An aspartate on one helix of the target, a head vertex assembly chaperone from unclassified Straboviridae (possibly a single domain of it), met all three CDRs of the starting nanobody. Every complex described here was modeled, and every binding outcome was predicted from those models rather than measured.

Target: MTDKISKDQEIIKQAMSNVIQEMLIMLPDNTSHLVYILSLDMTSKGLKVEFNTLSEDRRDELAVHVEKCIMAQLEEITPKPKGIKKWLKLF

Starting nanobody: EVQLVESGGGLVQAGDSLRLSCTASGRTFGIAYAAWFRQAPGKEREFVSVIYWSTGSTDYADSVRGRFSISADSAKNTVYLQMNSLKPEDTAVYYCAVRLREPGNTYYIGEDADHWGQGTQVTVSS

Backbone model:
């Protein structure tokens, strides 16, 4: 059945609960931006993140760095998710 | 569906310039950023440059910084890569990619969801 998929999802969900929610992100122009993770959920479209920032004009740029930070924290538990690895290598 | 079409590749000599274009069509509302990647034979695909749609902010891989310039025409849903002072090591297939923003300040991590163009060959001879 789908028991293996349920187990993989549970491992990822447990790792997600341990992700640090408050991040101070330095962008290439040497500006610092505070980001607060509101949710991190596994969905049918993939792993969804929602975050707040006061730097709304930089949100899309910050999202790339938030993804990198979350991926680094998750790699300790899921060392080679294929889609995630592709994105990390492309940046 | 988003569809991406690259153009502008070719065979040039070291020191020459080329300009690549990538036009997005289909569901193109809410582009968060557009990027260029490249893949040389026997190598893994690597990041080249990114432009963020709302701010025009840009970033570059160190190997191309100062030589390549990314720009966008949002009215045409087109992103450009101006490549100057080309070197033989720039030889690769160049791909564009686009990430769309989802409503509600959300992003999907680990998703192979962004559409990739078929690529355009750039060959730089010495």
């Amino acid at each position: 059945m789908t028991d293996k998929i349920s187990k993989d999802q549970e491992i990822i969900k447990q790792a997600m609960s341990n992700v640090i929610q408050e991040m101070l992100i330095m962008l290439p122009d040497n500006t610092s931006h505070l980001v607060y993770i509101l949710s991190l959920d596994m969905t049918s479209k993939g792993l969804k993140v929602e975050f707040n920032t006061l730097s709304e004009d930089r949100r899309d740029e910050l999202a790339v760095h938030v993804e990198k930070c979350i991926m680094a924290q998750l790699e300790e538990i899921t060392p080679k998710p294929k889609g995630i690895k592709k994105w990390l290598k492309l940046f | 569906e988003v569809q991406l079409v690259e153009s502008g590749g070719g065979l040039v000599q070291a020191g020459d310039s080329l300009r690549l274009s990538c036009t997005a069509s289909g569901r193109t509302f809410g582009i968060a950023y557009a990027a260029w990647f490249r893949q040389a034979p026997g190598k893994e695909r690597e990041f080249v440059s990114v432009i963020y749609w709302s701010t025009g902010s840009t970033d570059y891989a160190d190997s191309v910084r100062g030589r390549f310039s990314i720009s966008a025409d949002s009215a045409k849903n087109t992103v450009y890569l101006q490549m100057n002072s080309l070197k033989p090591e720039d030889t690769a297939v160049y791909y564009c990619a686009v990430r769309l923003r989802e409503p509600g300040n959300t992003y999907y991590i680990g998703e192979d969801a962004d559409h990739w163009g078929q690529g355009t060959q750039v060959t730089v001879s010495s």

Numbering runs sequentially along each chain, with no antibody scheme. That aspartate, target Asp60, contacted binder Ala32, Tyr52, Arg101 and Tyr107. CDR3 also paired with a target strand, through backbone hydrogen bonds from binder Tyr107 and Ile109 to target Val49 and Leu47. Each mutant was compared with the parent sequence, meaning the best design up to that point.

### Mutant 1

Combining p.Tyr33Ala, p.Trp53Arg and p.Asp112Pro left predicted affinity about level, so the parent sequence stayed. In CDR1, alanine gave up the tyrosine's packing against target Val64, while positions 53 and 112 had no lasting contact before or after. A new hydrogen bond from binder Ser54 to the target Asp57 backbone may have compensated.

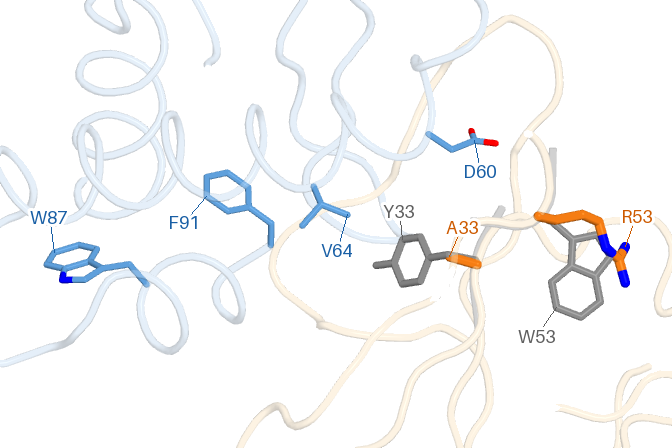
Replacements p.Tyr33Ala and p.Trp53Arg, old side chains gray and new ones orange, with target Asp60 and Val64 in blue. In every panel, a dashed line is a polar contact in that particular model; the text follows the consensus of the predictions, so the two can differ.

### Mutant 2

With p.Tyr52Gln, p.Tyr107Trp and p.Ile109Trp, predicted affinity decreased sharply, and the nanobody could not be placed reliably. Binder Tyr52 had rested on the target helix, while Tyr107 and Ile109 had reached between helix and strand. Two tryptophans may have overfilled that space, though neither was tested alone.

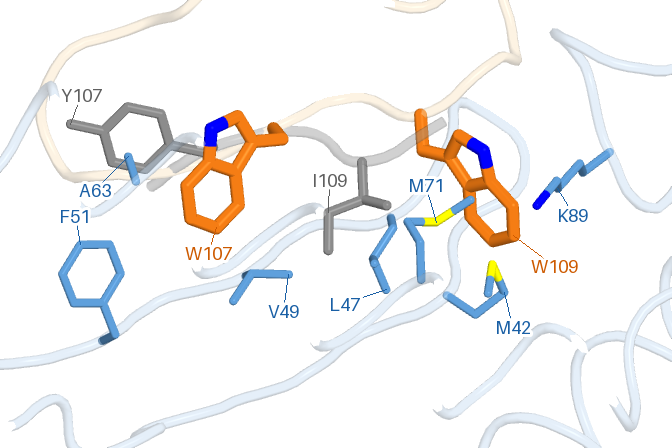
Replacements p.Ile109Trp and p.Tyr107Trp with target Leu47, Val49, Phe51 and Ala63.

### Mutant 3

The replacements p.Ser54Arg, p.Ser57Arg and p.Asp112Pro increased predicted affinity and entered the parent sequence. In CDR2, Ser57 had hydrogen-bonded to target Glu61; arginine formed salt bridges with both Glu61 and Asp29, despite lying against the target's like-charged Arg58. Binder Arg54 only grazed the surface, Pro112 met target Leu90, and binder Ile109 lost target Val49 and Met71. Charge pairing seemed the likeliest benefit, but it was not isolated.

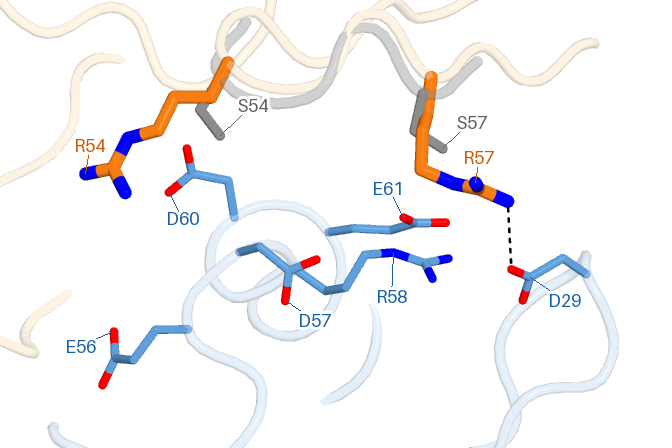
Replacements p.Ser57Arg and p.Ser54Arg with target Asp29, Arg58, Asp60 and Glu61.

### Mutant 4

On its own, p.Arg99Ser decreased predicted affinity. This CDR3 arginine had formed a salt bridge with target Glu67, which a short, neutral serine could not supply. New packing between binder Pro112 and target Trp87 apparently did not cover the loss.

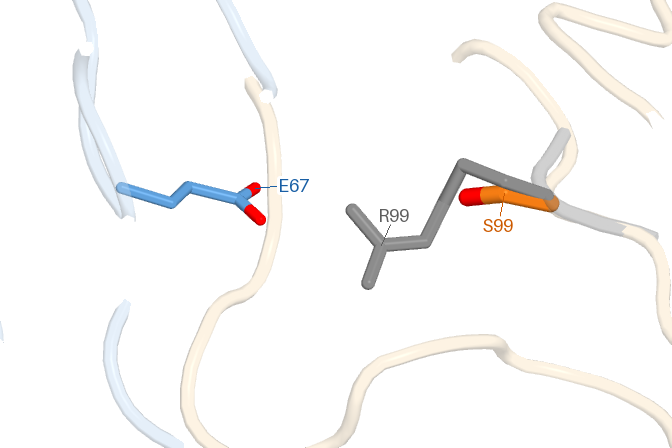
Replacement p.Arg99Ser with target Glu67.

### Mutant 5

After p.Tyr108Phe, p.Gly110Thr and p.Pro112Leu, all in CDR3, predicted affinity decreased. Without its hydroxyl, residue 108 kept target Lys45 and Lys48 but lost Thr43 and Gly46. Binder Thr110 now touched target Gly46, Leu112 added target Trp87, and Ile109 regained target Val49 and Met71. Losing the hydroxyl or the loop's glycine and proline may have outweighed that extra packing.

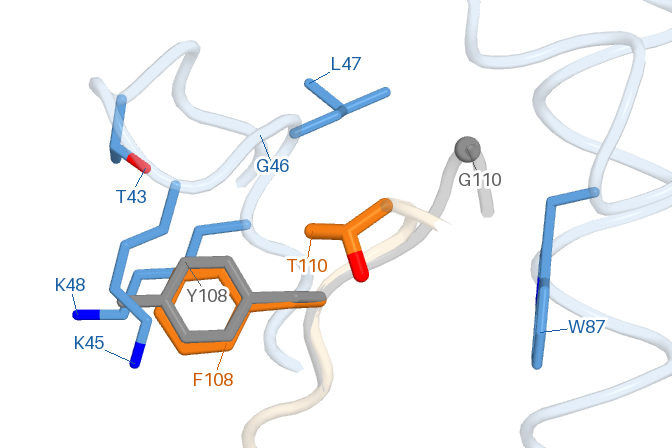
Replacements p.Tyr108Phe and p.Gly110Thr with target Thr43, Lys45, Gly46 and Lys48.

### Mutant 6

Three methionines, p.Tyr52Met, p.Tyr107Met and p.Gly110Met, brought a large decrease in predicted affinity and no dependable model of the complex. Methionine could not reproduce the tyrosines' flat rings or binder Tyr107's hydrogen bond to target Asp60, and it added bulk at 110. Any of these could have contributed.

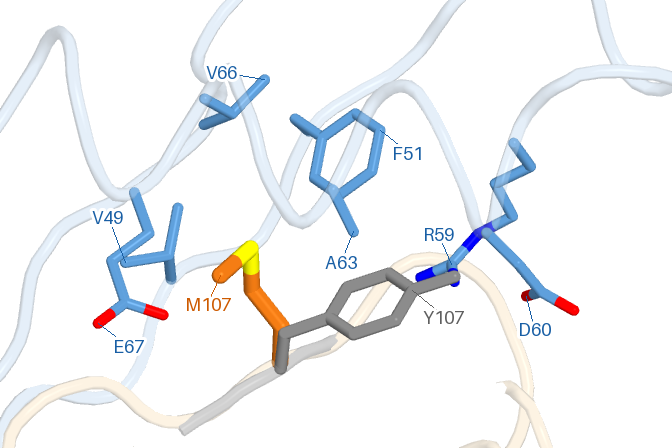
Replacement p.Tyr107Met with target Phe51, Arg59, Asp60 and Ala63.

### Mutant 7

The single replacement p.Ile109Phe increased predicted affinity and was carried forward. The backbone hydrogen bond to target Leu47 and packing against Glu67 survived, while the side chain traded target Leu47 and Ile70 for Val49, Ala63 and Val66. The ring probably filled the largely hydrophobic space between strand and helix better than isoleucine had.

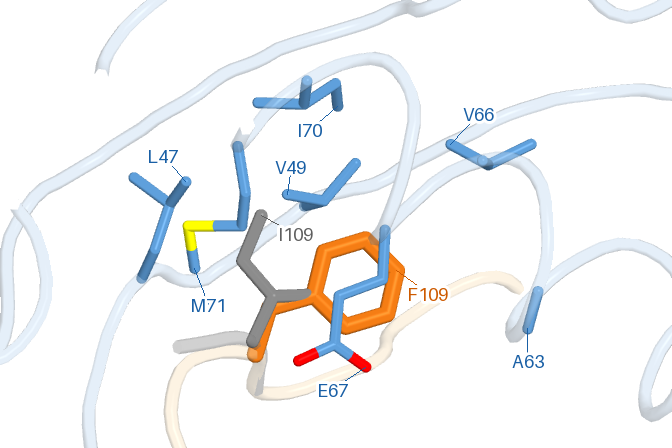
Replacement p.Ile109Phe with target Val49, Ala63, Val66 and Glu67.

### Mutant 8

Shrinking three CDR3 residues through p.Asn105Gly, p.Thr106Ser and p.Phe109Val decreased predicted affinity. Glycine lost the asparagine's hydrogen bonds to target Phe51, Asn52 and Arg59, while serine added a contact with target Glu50. Valine exchanged target Ala63 and Val66 for Leu47 and Met71. The missing hydrogen bonds and the missing ring were both plausible causes.

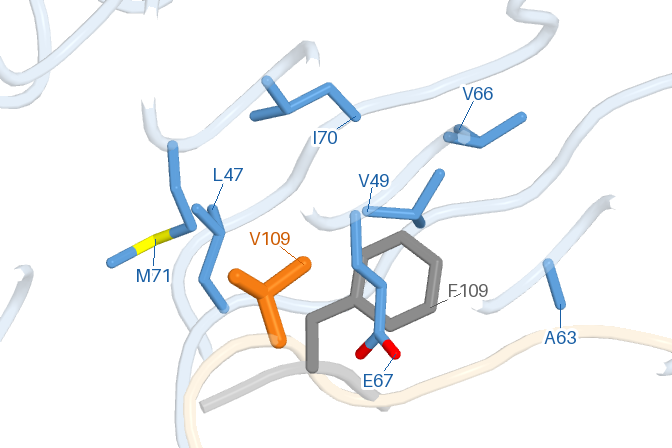
Replacement p.Phe109Val with target Leu47, Ala63, Val66 and Met71.

### Mutant 9

For p.Glu102Leu, p.Asn105Phe and p.Tyr108Phe, the result was a decrease in predicted affinity. Leucine gave up a salt bridge to target Lys45. Binder Phe105 kept the backbone bond to target Phe51 but not the hydrogen bonds to Asn52 and Arg59, and binder Phe108 lost target Thr43. Together, these suggested that the loop's polar groups were useful.

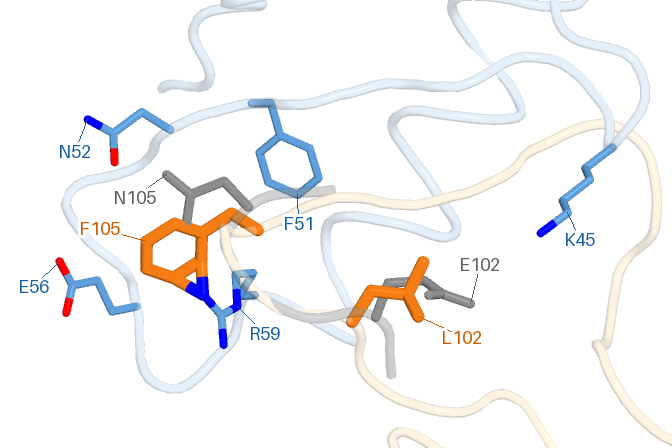
Replacements p.Asn105Phe and p.Glu102Leu with target Lys45, Phe51, Asn52 and Arg59.

### Mutant 10

When p.Arg57Met, p.Tyr107Gln and p.Tyr108Pro were combined, predicted affinity decreased steeply, leaving the binding arrangement uncertain. Methionine removed the charge that had paired with target Asp29. Proline, sitting between the two binder residues that bonded to the target strand, may also have distorted that pairing.

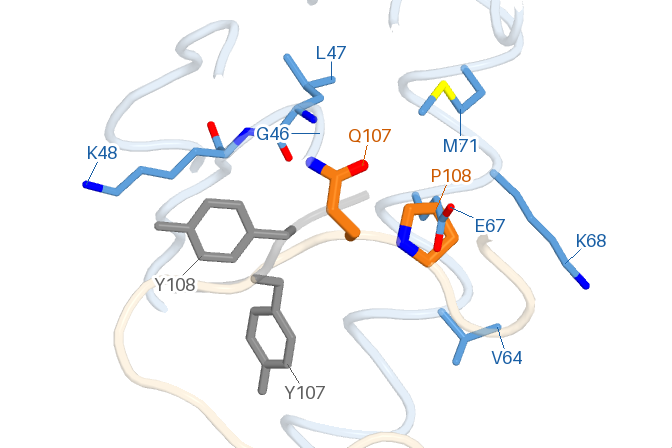
Replacements p.Tyr107Gln and p.Tyr108Pro, overlaid on the parent's pose, with target Gly46, Leu47 and Lys48.

### Mutant 11

The set p.Arg57Ser, p.Glu111Leu and p.Asp114Tyr decreased predicted affinity. Both new CDR3 side chains lay against target Leu90, and the tyrosine also touched target Phe91 and hydrogen-bonded to Glu67. Binder Glu44 gained a salt bridge to target Lys89. Serine, however, lost the bridge to target Asp29, which may have mattered more than these additions.

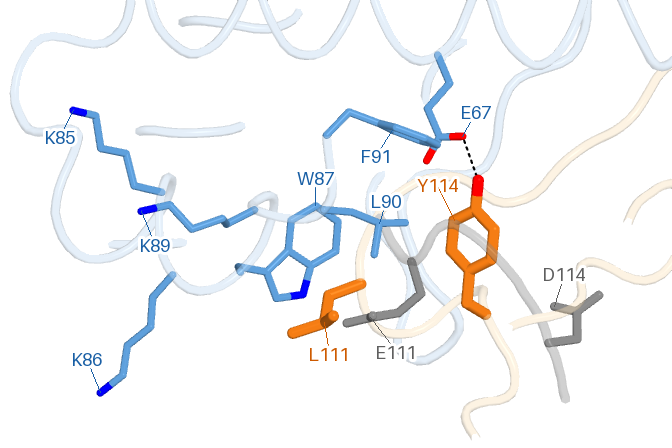
Replacements p.Glu111Leu and p.Asp114Tyr with target Glu67, Lys89, Leu90 and Phe91.

### Mutant 12

With only p.Gly110Asn, predicted affinity decreased. The glycine's backbone hydrogen bond to target Glu67 gave way to packing against target Gly46. Binder Phe109 also lost target Ala63, and binder Asn105 its bond to target Asn52, suggesting that a side chain here shifted the loop.

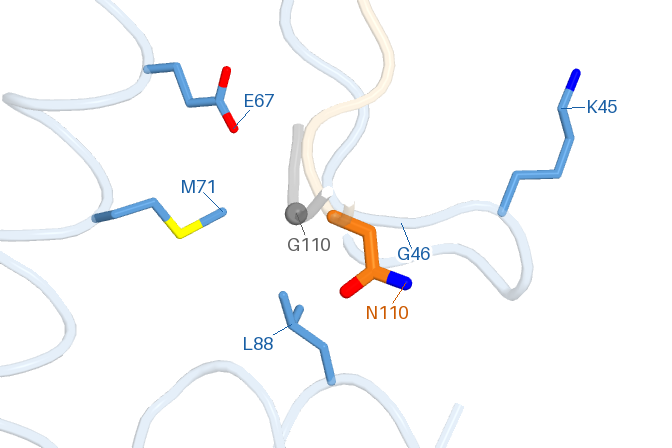
Replacement p.Gly110Asn with target Gly46 and Glu67.

### Mutant 13

Together, p.Asn105Arg, p.Phe109His and p.Gly110Asn greatly decreased predicted affinity, and no trustworthy placement emerged. Beyond the glycine loss already tested, arginine may have been repelled by target Arg59, and histidine was probably too polar for the space the phenylalanine had occupied.

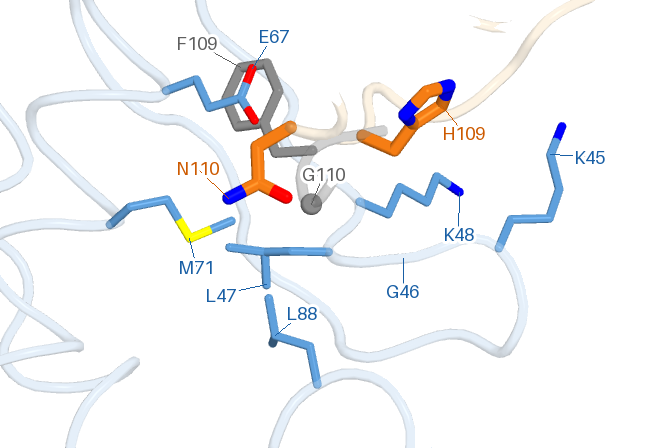
Replacements p.Phe109His and p.Gly110Asn, overlaid on the parent's pose, with target Gly46, Leu47 and Glu67.

### Mutant 14

Under p.Tyr107Glu, predicted affinity was essentially unchanged, and the parent sequence kept tyrosine. Glutamate preserved the backbone bond to target Val49 and the packing against Phe51 and Ala63. It swapped a hydrogen bond to target Asp60 for a salt bridge with Arg59, apparently an even trade.

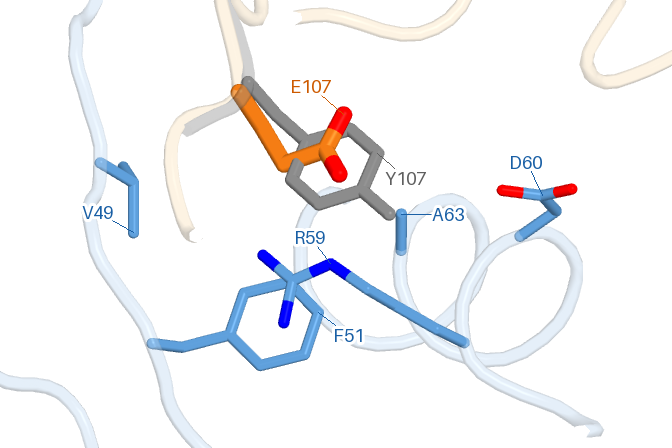
Replacement p.Tyr107Glu with target Val49, Phe51, Arg59, Asp60 and Ala63.

### Mutant 15

One position along, p.Tyr108Arg decreased predicted affinity. Tyrosine had lain across target Thr43, Lys45 and Lys48, whereas arginine kept only Lys45. A neutral ring probably suited these lysines better than another positive charge did.

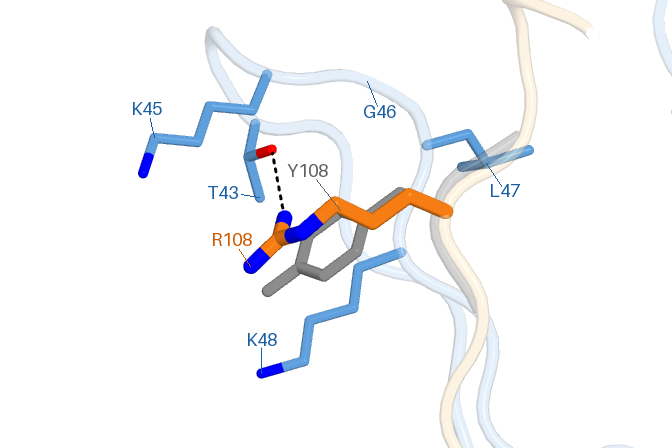
Replacement p.Tyr108Arg with target Thr43, Lys45 and Lys48.

### Mutant 16

With p.Glu111Asp, p.Ala113Gly and p.Asp114Phe in CDR3, predicted affinity increased, making this the parent sequence. Gly113 formed a backbone hydrogen bond with target Lys45, where alanine had made no stable contact. Binder Asp111 only brushed target Lys89, and position 114 still had no regular partner.

Elsewhere, binder Arg101 gained packing against target Arg59, binder Arg57 stopped packing against target Arg58, and binder Asn105 lost its bonds to target Phe51 and Asn52. Glycine's flexibility may have let the loop settle differently, but no replacement could be credited individually.

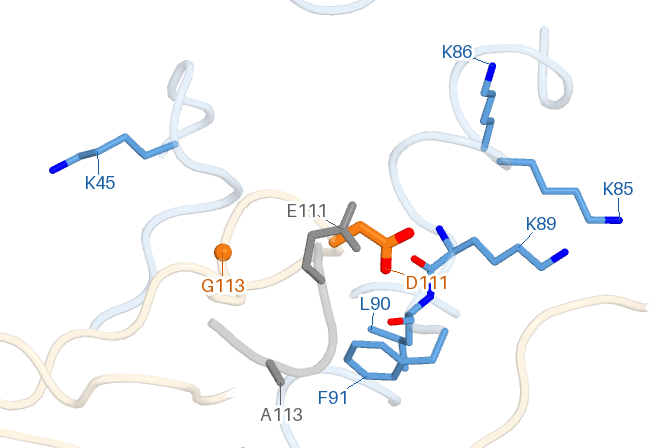
Replacements p.Glu111Asp and p.Ala113Gly with target Lys45 and Lys89.

### Mutant 17

Introducing p.Ala32Arg, p.Tyr33Met and p.Thr55Arg caused a large decrease in predicted affinity. Arg32 added a salt bridge to target Asp60, Met33 still touched target Val64, and Arg55 settled against target Asp57. Binder Pro112 gained target Lys45 and Gly46, but binder Arg57 lost its bridge to target Asp29 and Arg101 left target Arg59. These contacts did not explain the size of the decrease.

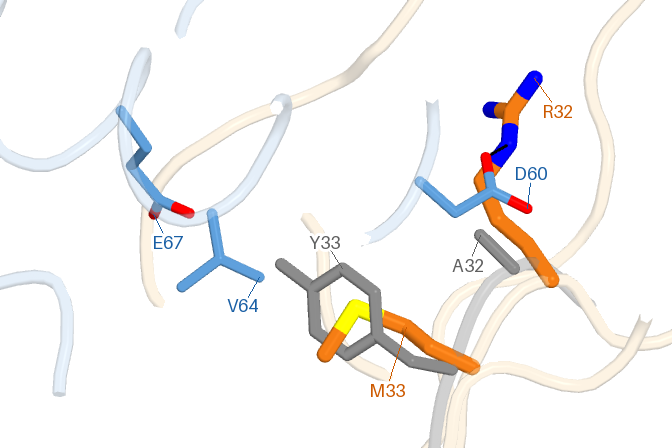
Replacements p.Tyr33Met and p.Ala32Arg with target Asp60, Val64 and Glu67.

### The resulting design

Mutant 16 was the best overall: EVQLVESGGGLVQAGDSLRLSCTASGRTFGIAYAAWFRQAPGKEREFVSVIYWRTGRTDYADSVRGRFSISADSAKNTVYLQMNSLKPEDTAVYYCAVRLREPGNTYYFGDPGFHWGQGTQVTVSS

It carried p.Ser54Arg, p.Ser57Arg, p.Ile109Phe, p.Glu111Asp, p.Asp112Pro, p.Ala113Gly and p.Asp114Phe. Its interface was modeled with confidence, and its predicted affinity was far above that of the starting nanobody.

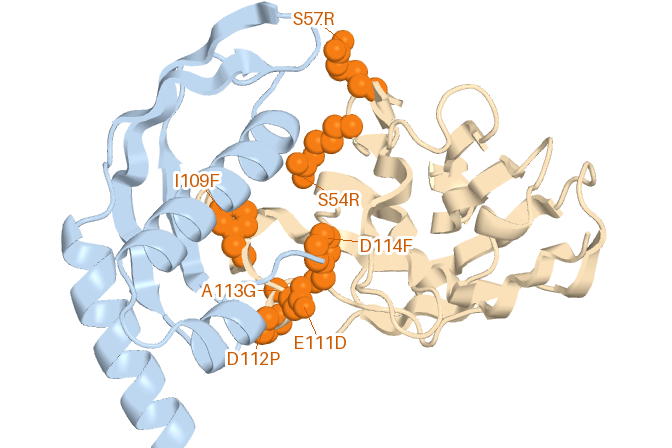
The whole final complex, with the target pale blue, the binder pale orange and side chains differing from the start as orange spheres.

The predictions favored a CDR3 whose backbone bonded to target Val49, Leu47 and Lys45 through positions 107, 109 and 113. Along it, they preferred phenylalanine at 109 between strand and helix, tyrosine at 108 across the lysines, and glycine at 110, with glycine at 113 supported only in combination. Position 107 accepted tyrosine or glutamate.

The target's acidic residues were matched by binder arginines: 54 and 101 with Asp60, 57 with Asp29 and Glu61, and 99 with Glu67. Binder Tyr33 and Tyr52 covered target Val64. The models argued against removing the charge at 99 or, less certainly, at 57, putting arginine at 108, or giving 110 a side chain. Combinations that replaced binder Tyr52 or Asn105, or added arginines at 32 and 55, also lowered predicted affinity.